A binder for this site on small ribosomal subunit protein uS15 from Histophilus somni faces a mixed surface. Hydrophobic side chains on the helices lie among glutamates, lysines and arginines, with loops alongside. Covering such a surface displaces water from polar and nonpolar groups alike, and the binder has to repay that cost.

The target sequence is: MSLSTEKKAAIVAEFGRDAKDTGSSEVQIALLTAQINHLQAHFSTHKKDHHGRRGLLRMVSRRRKLLDYLKRTDLAKYSEIIARLGLRR

The starting antibody Fv is: VH: EVQLVQSGAEVKKPGSSVKVSCKASGYTSSAKMYSWVRQAPGQGLEWMGEILPFFGKIYYAQKFQGRVTITADESTSTAYMELSSLRSEDTAVYYCARSKSFYHPLVYWGQGTLVTVSS VL: NFMLTQPHSVSESPGKTVTISCTRSSGNIKDGGVQWYQQRPGSAPTTVIYRNSERPSGVPDRFSGSIDSSSNSASLTISGLKTEDEADYYCQSHDDRSRPFVFGGGTKLTVL

Modelled complex:
């Protein structure tokens, strides 16, 4: 299951430089975080969806890579996104 | 433009609870967070906690852990802060604050709610 | 956890420049964004600087912010002081481990 268009637009508006900024690291991290949270709720009630679990693990790995990139390139922004979204360092 | 309107002043007795509301109006997004900050008379600003309703995240300052409960109702764009077991030192102005975006934390501030705790 | 230490008060004459310091007790000042808030008597705070040096729309460019890693501090500088700048000023930063916003103790600016 994926996020609605309305929810994705809210995240882009909140985390992007403008409403069309879909590509920045902070927007992608926020979108992945919302998608991961949504899917974790799904898998607590559909425990045998093994293909969906592999997709979830890929999203977690991609978010880690984006966080590592942001930490190298903009430490203040990394610290803020970690704090804002409740993510581990 | 976002406006934050808080509930009115309250007078409370020690040991009771208070629940302050903060309604956001104007342009707003469900991905925004609400922060709660208080200021005792003649004192500085003190962060109490925050809620990020879209992501289901709630954070409390350690000083208030166990006494403060922060909630939000996304359908009404309203956040709530409840402080229990009130003492005289909890007399303060309580502010809600909200970011304009990730880039502008705590840009919008409510008008403040005076809570007076006296016997 | 860390503390942000500000001078209790500063004063300066109209037209002059004042700098308000904000020193972080542990960790590195550059590890979090530093915000500055202005609070006039009887009013809610307003943001004058965010992310170390950025001004919100409507804040005059005579307000500037900076950080200095060598002294582990942030600074709010107000040039061309006006009597309306008389207020309390608070710095604020955060700690991603504990997620509290940490406020400095505040600085009362008097314009004489």
């Amino acid at each position: 299951m994926s996020l609605s268009t309305e929810k994705k637009a809210a995240i882009v508006a909140e985390f992007g430089r403008d409403a069309k900024d879909t590509g920045s690291s902070e927007v992608q991290i926020a979108l992945l975080t919302a998608q991961i949270n949504h899917l974790q709720a799904h898998f607590s009630t559909h425990k045998k969806d093994h293909h969906g679990r592999r997709g979830l693990l890929r999203m977690v790995s991609r978010r880690r890579k984006l966080l590592d990139y942001l930490k190298r390139t903009d430490l203040a922004k990394y610290s803020e996104i970690i704090a804002r979204l409740g993510l581990r360092r | 433009e976002v406006q934050l309107v808080q509930s009115g002043a309250e007078v409370k007795k020690p040991g009771s609870s208070v629940k302050v509301s903060c309604k956001a109006s104007g342009y707003t997004s469900s991905a925004k967070m609400y922060s709660w900050v208080r200021q005792a008379p003649g004192q500085g600003l003190e962060w109490m906690g925050e809620i990020l309703p879209f992501f289901g995240k709630i954070y409390y300052a350690q000083k208030f852990q166990g006494r403060v409960t922060i909630t939000a109702d996304e359908s009404t764009s309203t956040a709530y802060m409840e402080l229990s077991s009130l003492r005289s030192e909890d007399t303060a102005v309580y502010y809600c604050a909200r970011s304009k975006s990730f880039y502008h934390p705590l840009v919008y501030w409510g008008q403040g709610t005076l809570v007076t705790v006296s016997s | 956890n860390f503390m942000l230490t500000q001078p209790h008060s500063v004063s300066e004459s109209p037209g002059k420049t004042v700098t308000i310091s904000c020193t972080r007790s542990s960790g590195n000042i550059k590890d979090g964004g530093v915000q500055w808030y202005q609070q006039r008597p009887g009013s809610a705070p307003t943001t004058v600087i965010y992310r170390n040096s950025e001004r919100p729309s409507g804040v005059p460019d005579r307000f500037s912010g900076s950080i200095d890693s060598s002294s582990n501090s942030a600074s709010l500088t107000i040039s061309g002081l006006k009597t309306e700048d008389e207020a309390d000023y608070y710095c604020q930063s955060h700690d991603d481990r504990s997620r509290p916003f940490v406020f400095g103790g505040g600085t009362k600016l008097t314009v004489l």

All structures and binding outcomes here are computed, and none has been checked by experiment. Binder residues are marked VH or VL, and residues without a chain label belong to the target. Numbering runs sequentially along each chain.

## Mutant 1: VL G33Y and VL H94F

For VL G33Y with VL H94F, predicted binding is higher than for the starting design. In CDR-L1, VL G33 only grazes A76, whereas the tyrosine lies against A76, K77 and E80 and hydrogen-bonds to D74. In CDR-L3, VL F94 meets S79 and E80 as the histidine did.

The extra helix surface covered by the tyrosine is a tempting explanation, but the edits arrive together, so neither can take the credit alone. Both are carried into the running best.

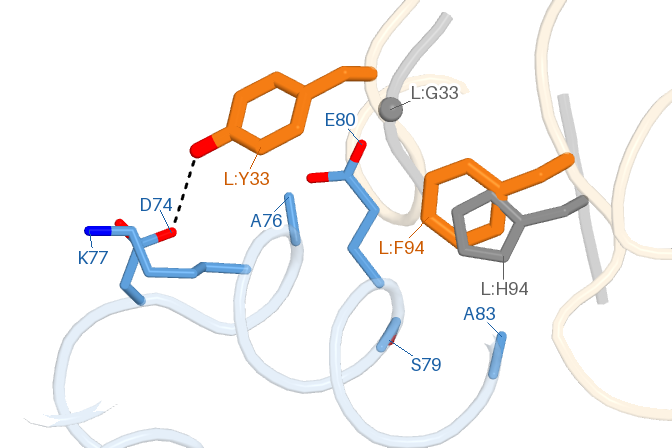
VL G33Y and VL H94F are shown near D74, A76, K77, S79, E80 and A83, with old side chains gray, new ones orange and target residues blue. Here and below, any dashes link polar atoms that lie close in one sampled model; the text goes by what most predictions agree on, which may be fewer bonds.

## Mutant 2: VL Y33I

With VL Y33I in place, the binder is expected to bind far worse than the running best. The tyrosine reaches D74, A76, K77 and E80, but the isoleucine mutant cannot be placed reliably on the target, so there are no new contacts to read. Isoleucine branches right beside the backbone and may fit this loop poorly. The tyrosine stays.

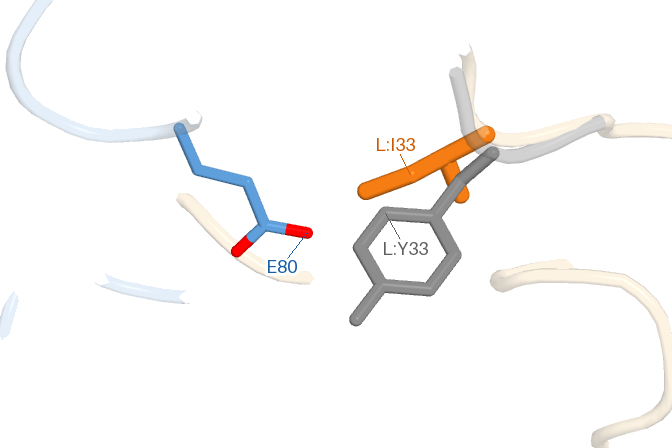
VL Y33I is shown near E80, with the old binder laid onto the new pose.

## Mutant 3: VL D31I

Computed against the running best, VL D31I is essentially flat for binding. The CDR-L1 aspartate brushes L75, A76 and S79. Isoleucine settles against L75, a reasonable hydrophobic pairing, and its backbone hydrogen-bonds to S79. These added contacts bring no clear benefit, and the edit is dropped.

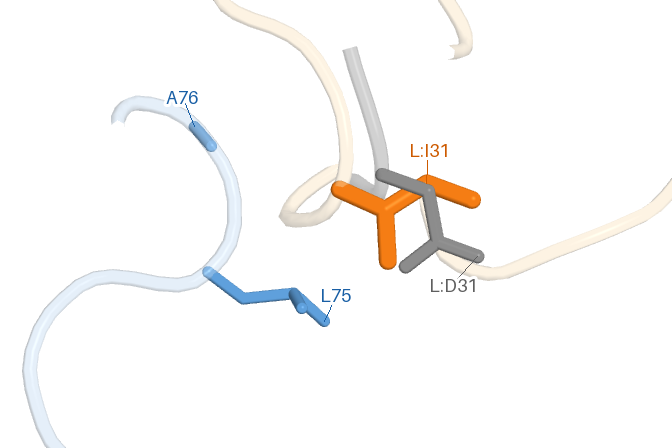
VL D31I is shown beside L75 and A76.

## Mutant 4: VH Y103F

For VH Y103F, modelled binding is about steady. This CDR-H3 tyrosine rests on G16, R17 and E26 and hydrogen-bonds to E26. Lacking the hydroxyl, phenylalanine leaves the loop residues and sits against F15, E26, K77, E80 and I81. The new packing may offset the lost bond. The running best keeps tyrosine.

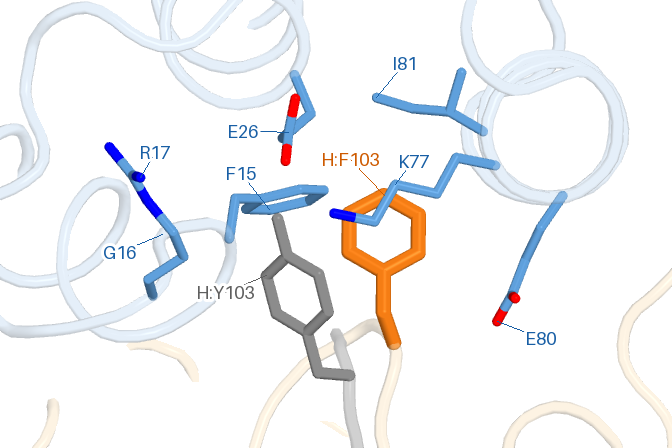
VH Y103F is shown among F15, G16, R17, E26, K77, E80 and I81.

## Mutant 5: VH A31G and VH F102K

With VH A31G and VH F102K in place, the binder is predicted to bind far worse, and no trustworthy pose emerges. In the running best, VH A31 in CDR-H1 touches A10 and E14. VH F102 in CDR-H3 nestles against F15 and I81, ringed by E26, K77, E80 and R84.

Burying a lysine charge there could be costly, while glycine removes a methyl group and may loosen its loop. The pair does not separate these effects, and neither edit is kept.

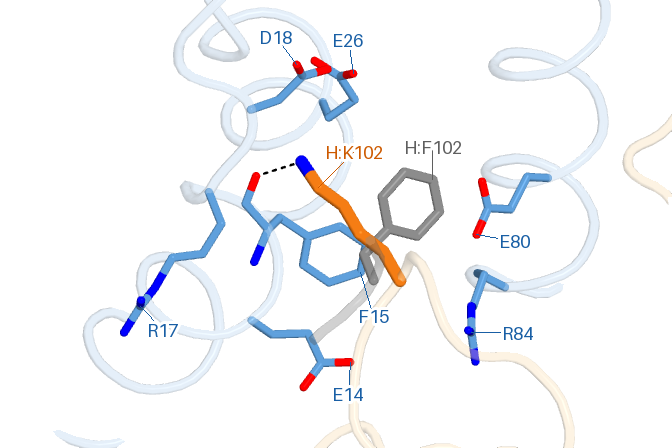
VH F102K is shown with E14, F15, R17, D18, E26, E80 and R84.

## Mutant 6: VL Y33F

Against the running best, VL Y33F computes as roughly neutral for binding. The ring still covers A76 and K77, although the D74 hydrogen bond and the E80 contact disappear. This suggests that the hydroxyl is dispensable here. With nothing gained, tyrosine remains.

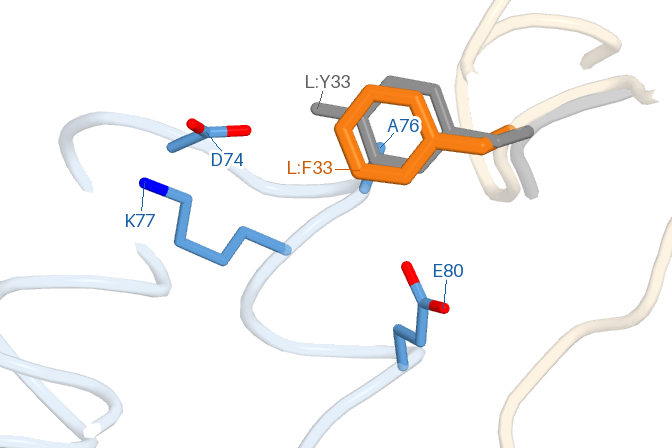
VL Y33F is shown beside D74, A76, K77 and E80.

## Mutant 7: VH F102L

For VH F102L, predicted binding holds about steady. Leucine keeps the backbone-to-backbone hydrogen bond with E14 and the contacts with F15, E26, E80 and R84, but gives up K77 and I81. A smaller hydrophobic side chain apparently does much of the ring's job. Phenylalanine is retained.

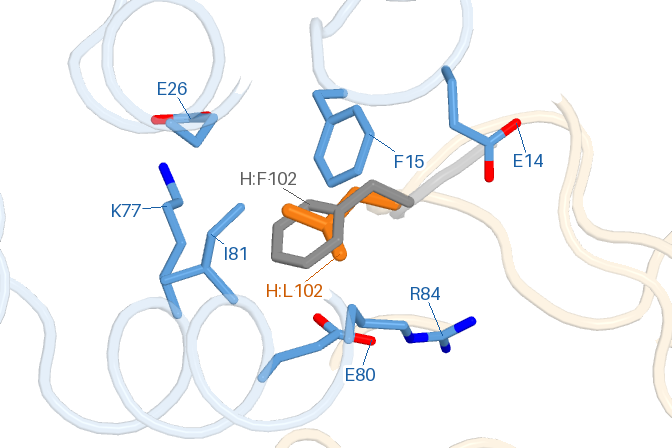
VH F102L is shown among E14, F15, E26, K77, E80, I81 and R84.

## Mutant 8: VH S101K and VL Y33L

With VH S101K and VL Y33L in place, the binder is expected to bind about the same. In CDR-H3, the serine hardly reaches A13 and E14, while lysine hydrogen-bonds to the backbone of A13 and G16. VL L33 loses the tyrosine's contacts and forms no lasting ones of its own.

A gain in VH may cancel a loss in VL, but both edits could also be nearly neutral. Neither is carried forward.

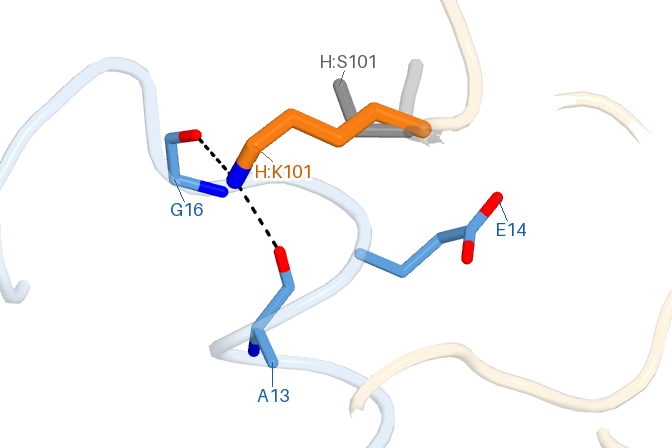
VH S101K is shown near A13, E14 and G16.

## Mutant 9: VH S101N

Computed against the running best, VH S101N is positive for binding. Where serine only skims the target, asparagine rests on E14 and hydrogen-bonds to the backbone of G16 and R17. Loops often leave backbone groups free to pair, and the longer amide side chain plausibly reaches ones that serine cannot.

In CDR-H2, VH F55 also picks up A30, and VH Y59 bonds to the backbone of R84. The edit joins the running best.

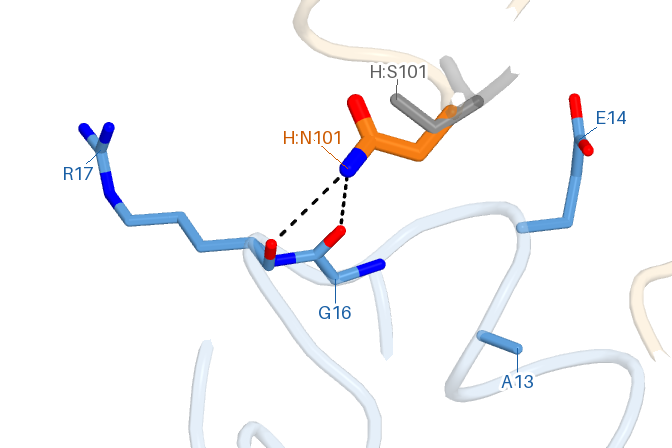
VH S101N is shown near A13, E14, G16 and R17.

## Mutant 10: VL P100A

For VL P100A, modelled binding is little changed. Neither proline nor alanine at this CDR-L3 position keeps in touch with the target, and the contacts that shift elsewhere seem to balance out. Proline stays.

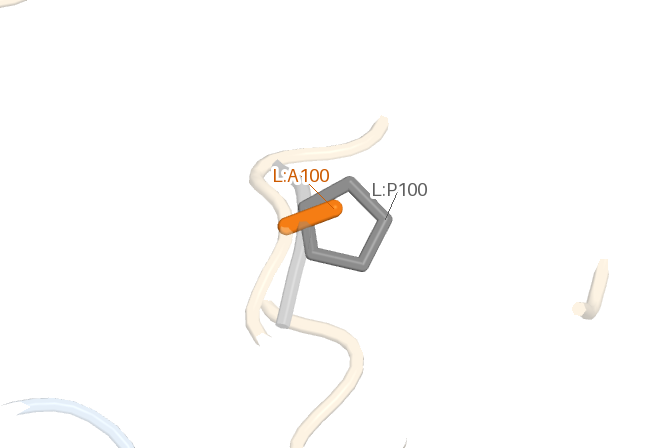
VL P100A is shown with no target residue close enough to be drawn.

## Mutant 11: VL R51E

With VL R51E in place, the binder is predicted to bind better. This CDR-L2 arginine pairs with E80 in the starting design, but in the running best it sits close to K77, another positive charge. Glutamate instead forms salt bridges with both K77 and R17.

The likely explanation is that repulsion becomes attraction, which is a reason to judge a charge by its current neighbours. The edit is carried forward.

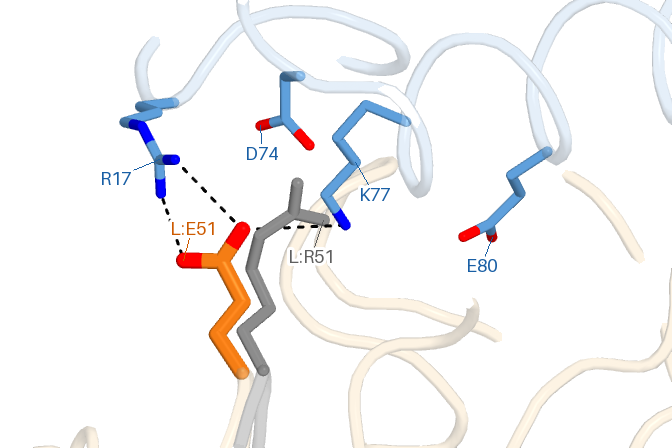
VL R51E is shown with R17, D74, K77 and E80.

## Mutant 12: VH N101V

Against the running best, the computed effect of VH N101V on binding is strongly negative. The asparagine's hydrogen bond to the R17 backbone is lost. Valine lies against E14 and F15, with its backbone bonding to E14 and R84, while CDR-H1 loses packing on A10 and I11.

A nonpolar, branched side chain cannot replace the amide's bond, and the interface seems to rearrange unfavorably despite its new contacts. Asparagine is kept.

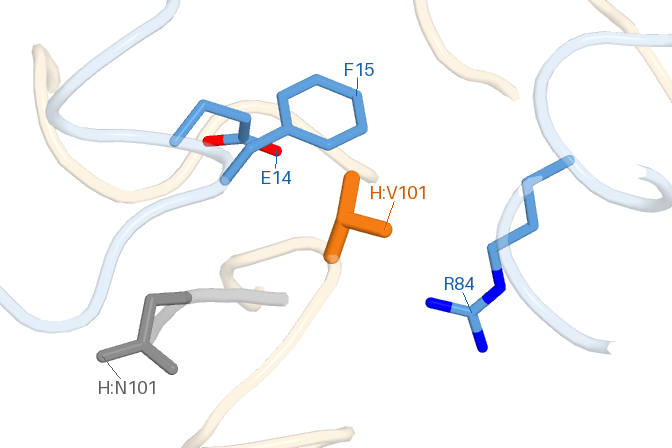
VH N101V is shown near E14, F15 and R84, with the old binder laid onto the new pose.

## Mutant 13: VH F102Q

For VH F102Q, predicted binding is much lower. Glutamine preserves the backbone bond with E14 and the contact with F15, and adds a bond to the F15 backbone. However, it loses the packing against E26, K77, E80, I81 and R84.

Since leucine is tolerated, the position probably needs hydrophobic bulk, a reading that also fits the mutant containing VH F102K. Phenylalanine stays.

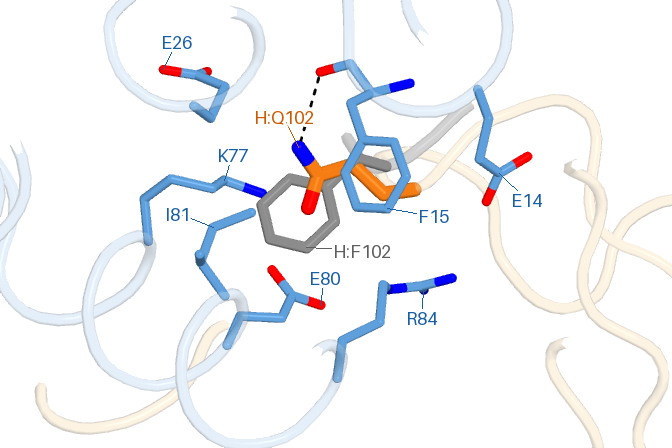
VH F102Q is shown among E14, F15, E26, K77, E80, I81 and R84.

## Mutant 14: VH Y103F

With VH Y103F in place on the current running best, the binder is expected to bind worse. Here the tyrosine hydrogen-bonds to both E26 and the F15 backbone. Phenylalanine loses both bonds and again moves from G16 and R17 toward E80 and I81. The salt bridge from VH K32 to E14 also breaks.

The same edit is neutral in mutant 4, before VH S101N and VL R51E. Those edits may make the hydroxyl more valuable by organizing the interface around R17. The tyrosine is retained.

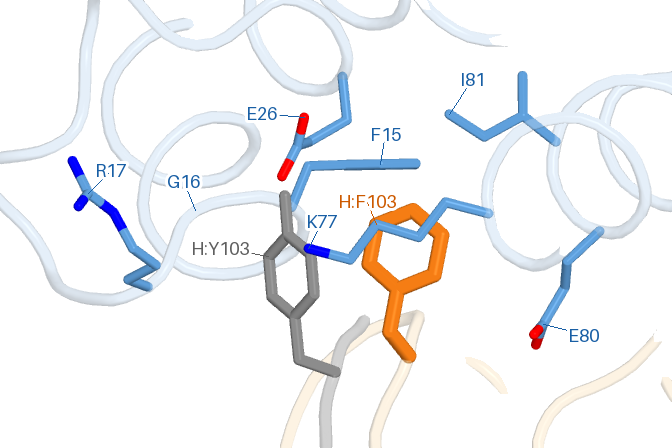
VH Y103F is shown with F15, G16, R17, E26, K77, E80 and I81.

## The overall best

Mutant 11 is the overall best, combining VH S101N with VL G33Y, VL R51E and VL H94F. It is predicted to bind far better than the starting design, and its interface is modelled with confidence.

Its sequence is: VH: EVQLVQSGAEVKKPGSSVKVSCKASGYTSSAKMYSWVRQAPGQGLEWMGEILPFFGKIYYAQKFQGRVTITADESTSTAYMELSSLRSEDTAVYYCARSKNFYHPLVYWGQGTLVTVSS VL: NFMLTQPHSVSESPGKTVTISCTRSSGNIKDGYVQWYQQRPGSAPTTVIYENSERPSGVPDRFSGSIDSSSNSASLTISGLKTEDEADYYCQSFDDRSRPFVFGGGTKLTVL

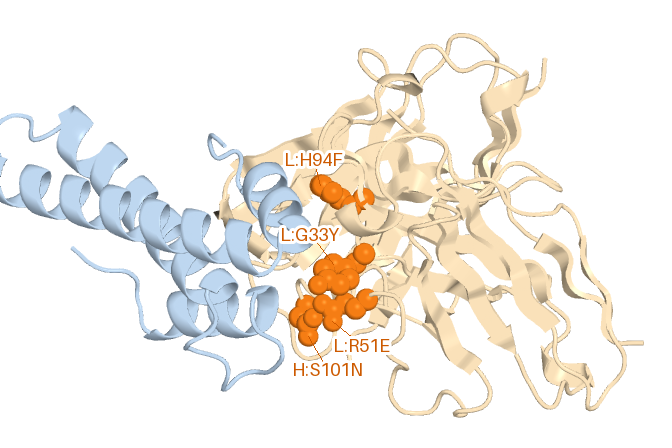
The whole final complex is shown with the target pale blue, the binder pale orange and side chains that differ from the start as orange spheres.

## What this target wants

The predictions favor hydrophobic packing bordered by well-matched polar groups. VH 102 suits phenylalanine or leucine against F15. On either side, asparagine at VH 101 and tyrosine at VH 103 supply hydrogen bonds to the backbone around the G16–R17 loop and to E26. VL 51 favors glutamate near R17 and K77. VL 33 suits tyrosine or phenylalanine over A76 and K77, although the ring's benefit is not separated from that of VL F94.

Other modelled contacts are untested by edits. VH F54 and VH F55 cover the hydrophobic patch around I11 and A34, while salt bridges join VH K32 to E14, VH E50 to R84 and VL D96 to R89.

The predictions argue against glutamine, and probably lysine, at VH 102, valine at VH 101, isoleucine at VL 33 and a positive charge at VL 51 beside K77. Once VH N101 and VL E51 are present, they also favor keeping the hydroxyl of VH Y103.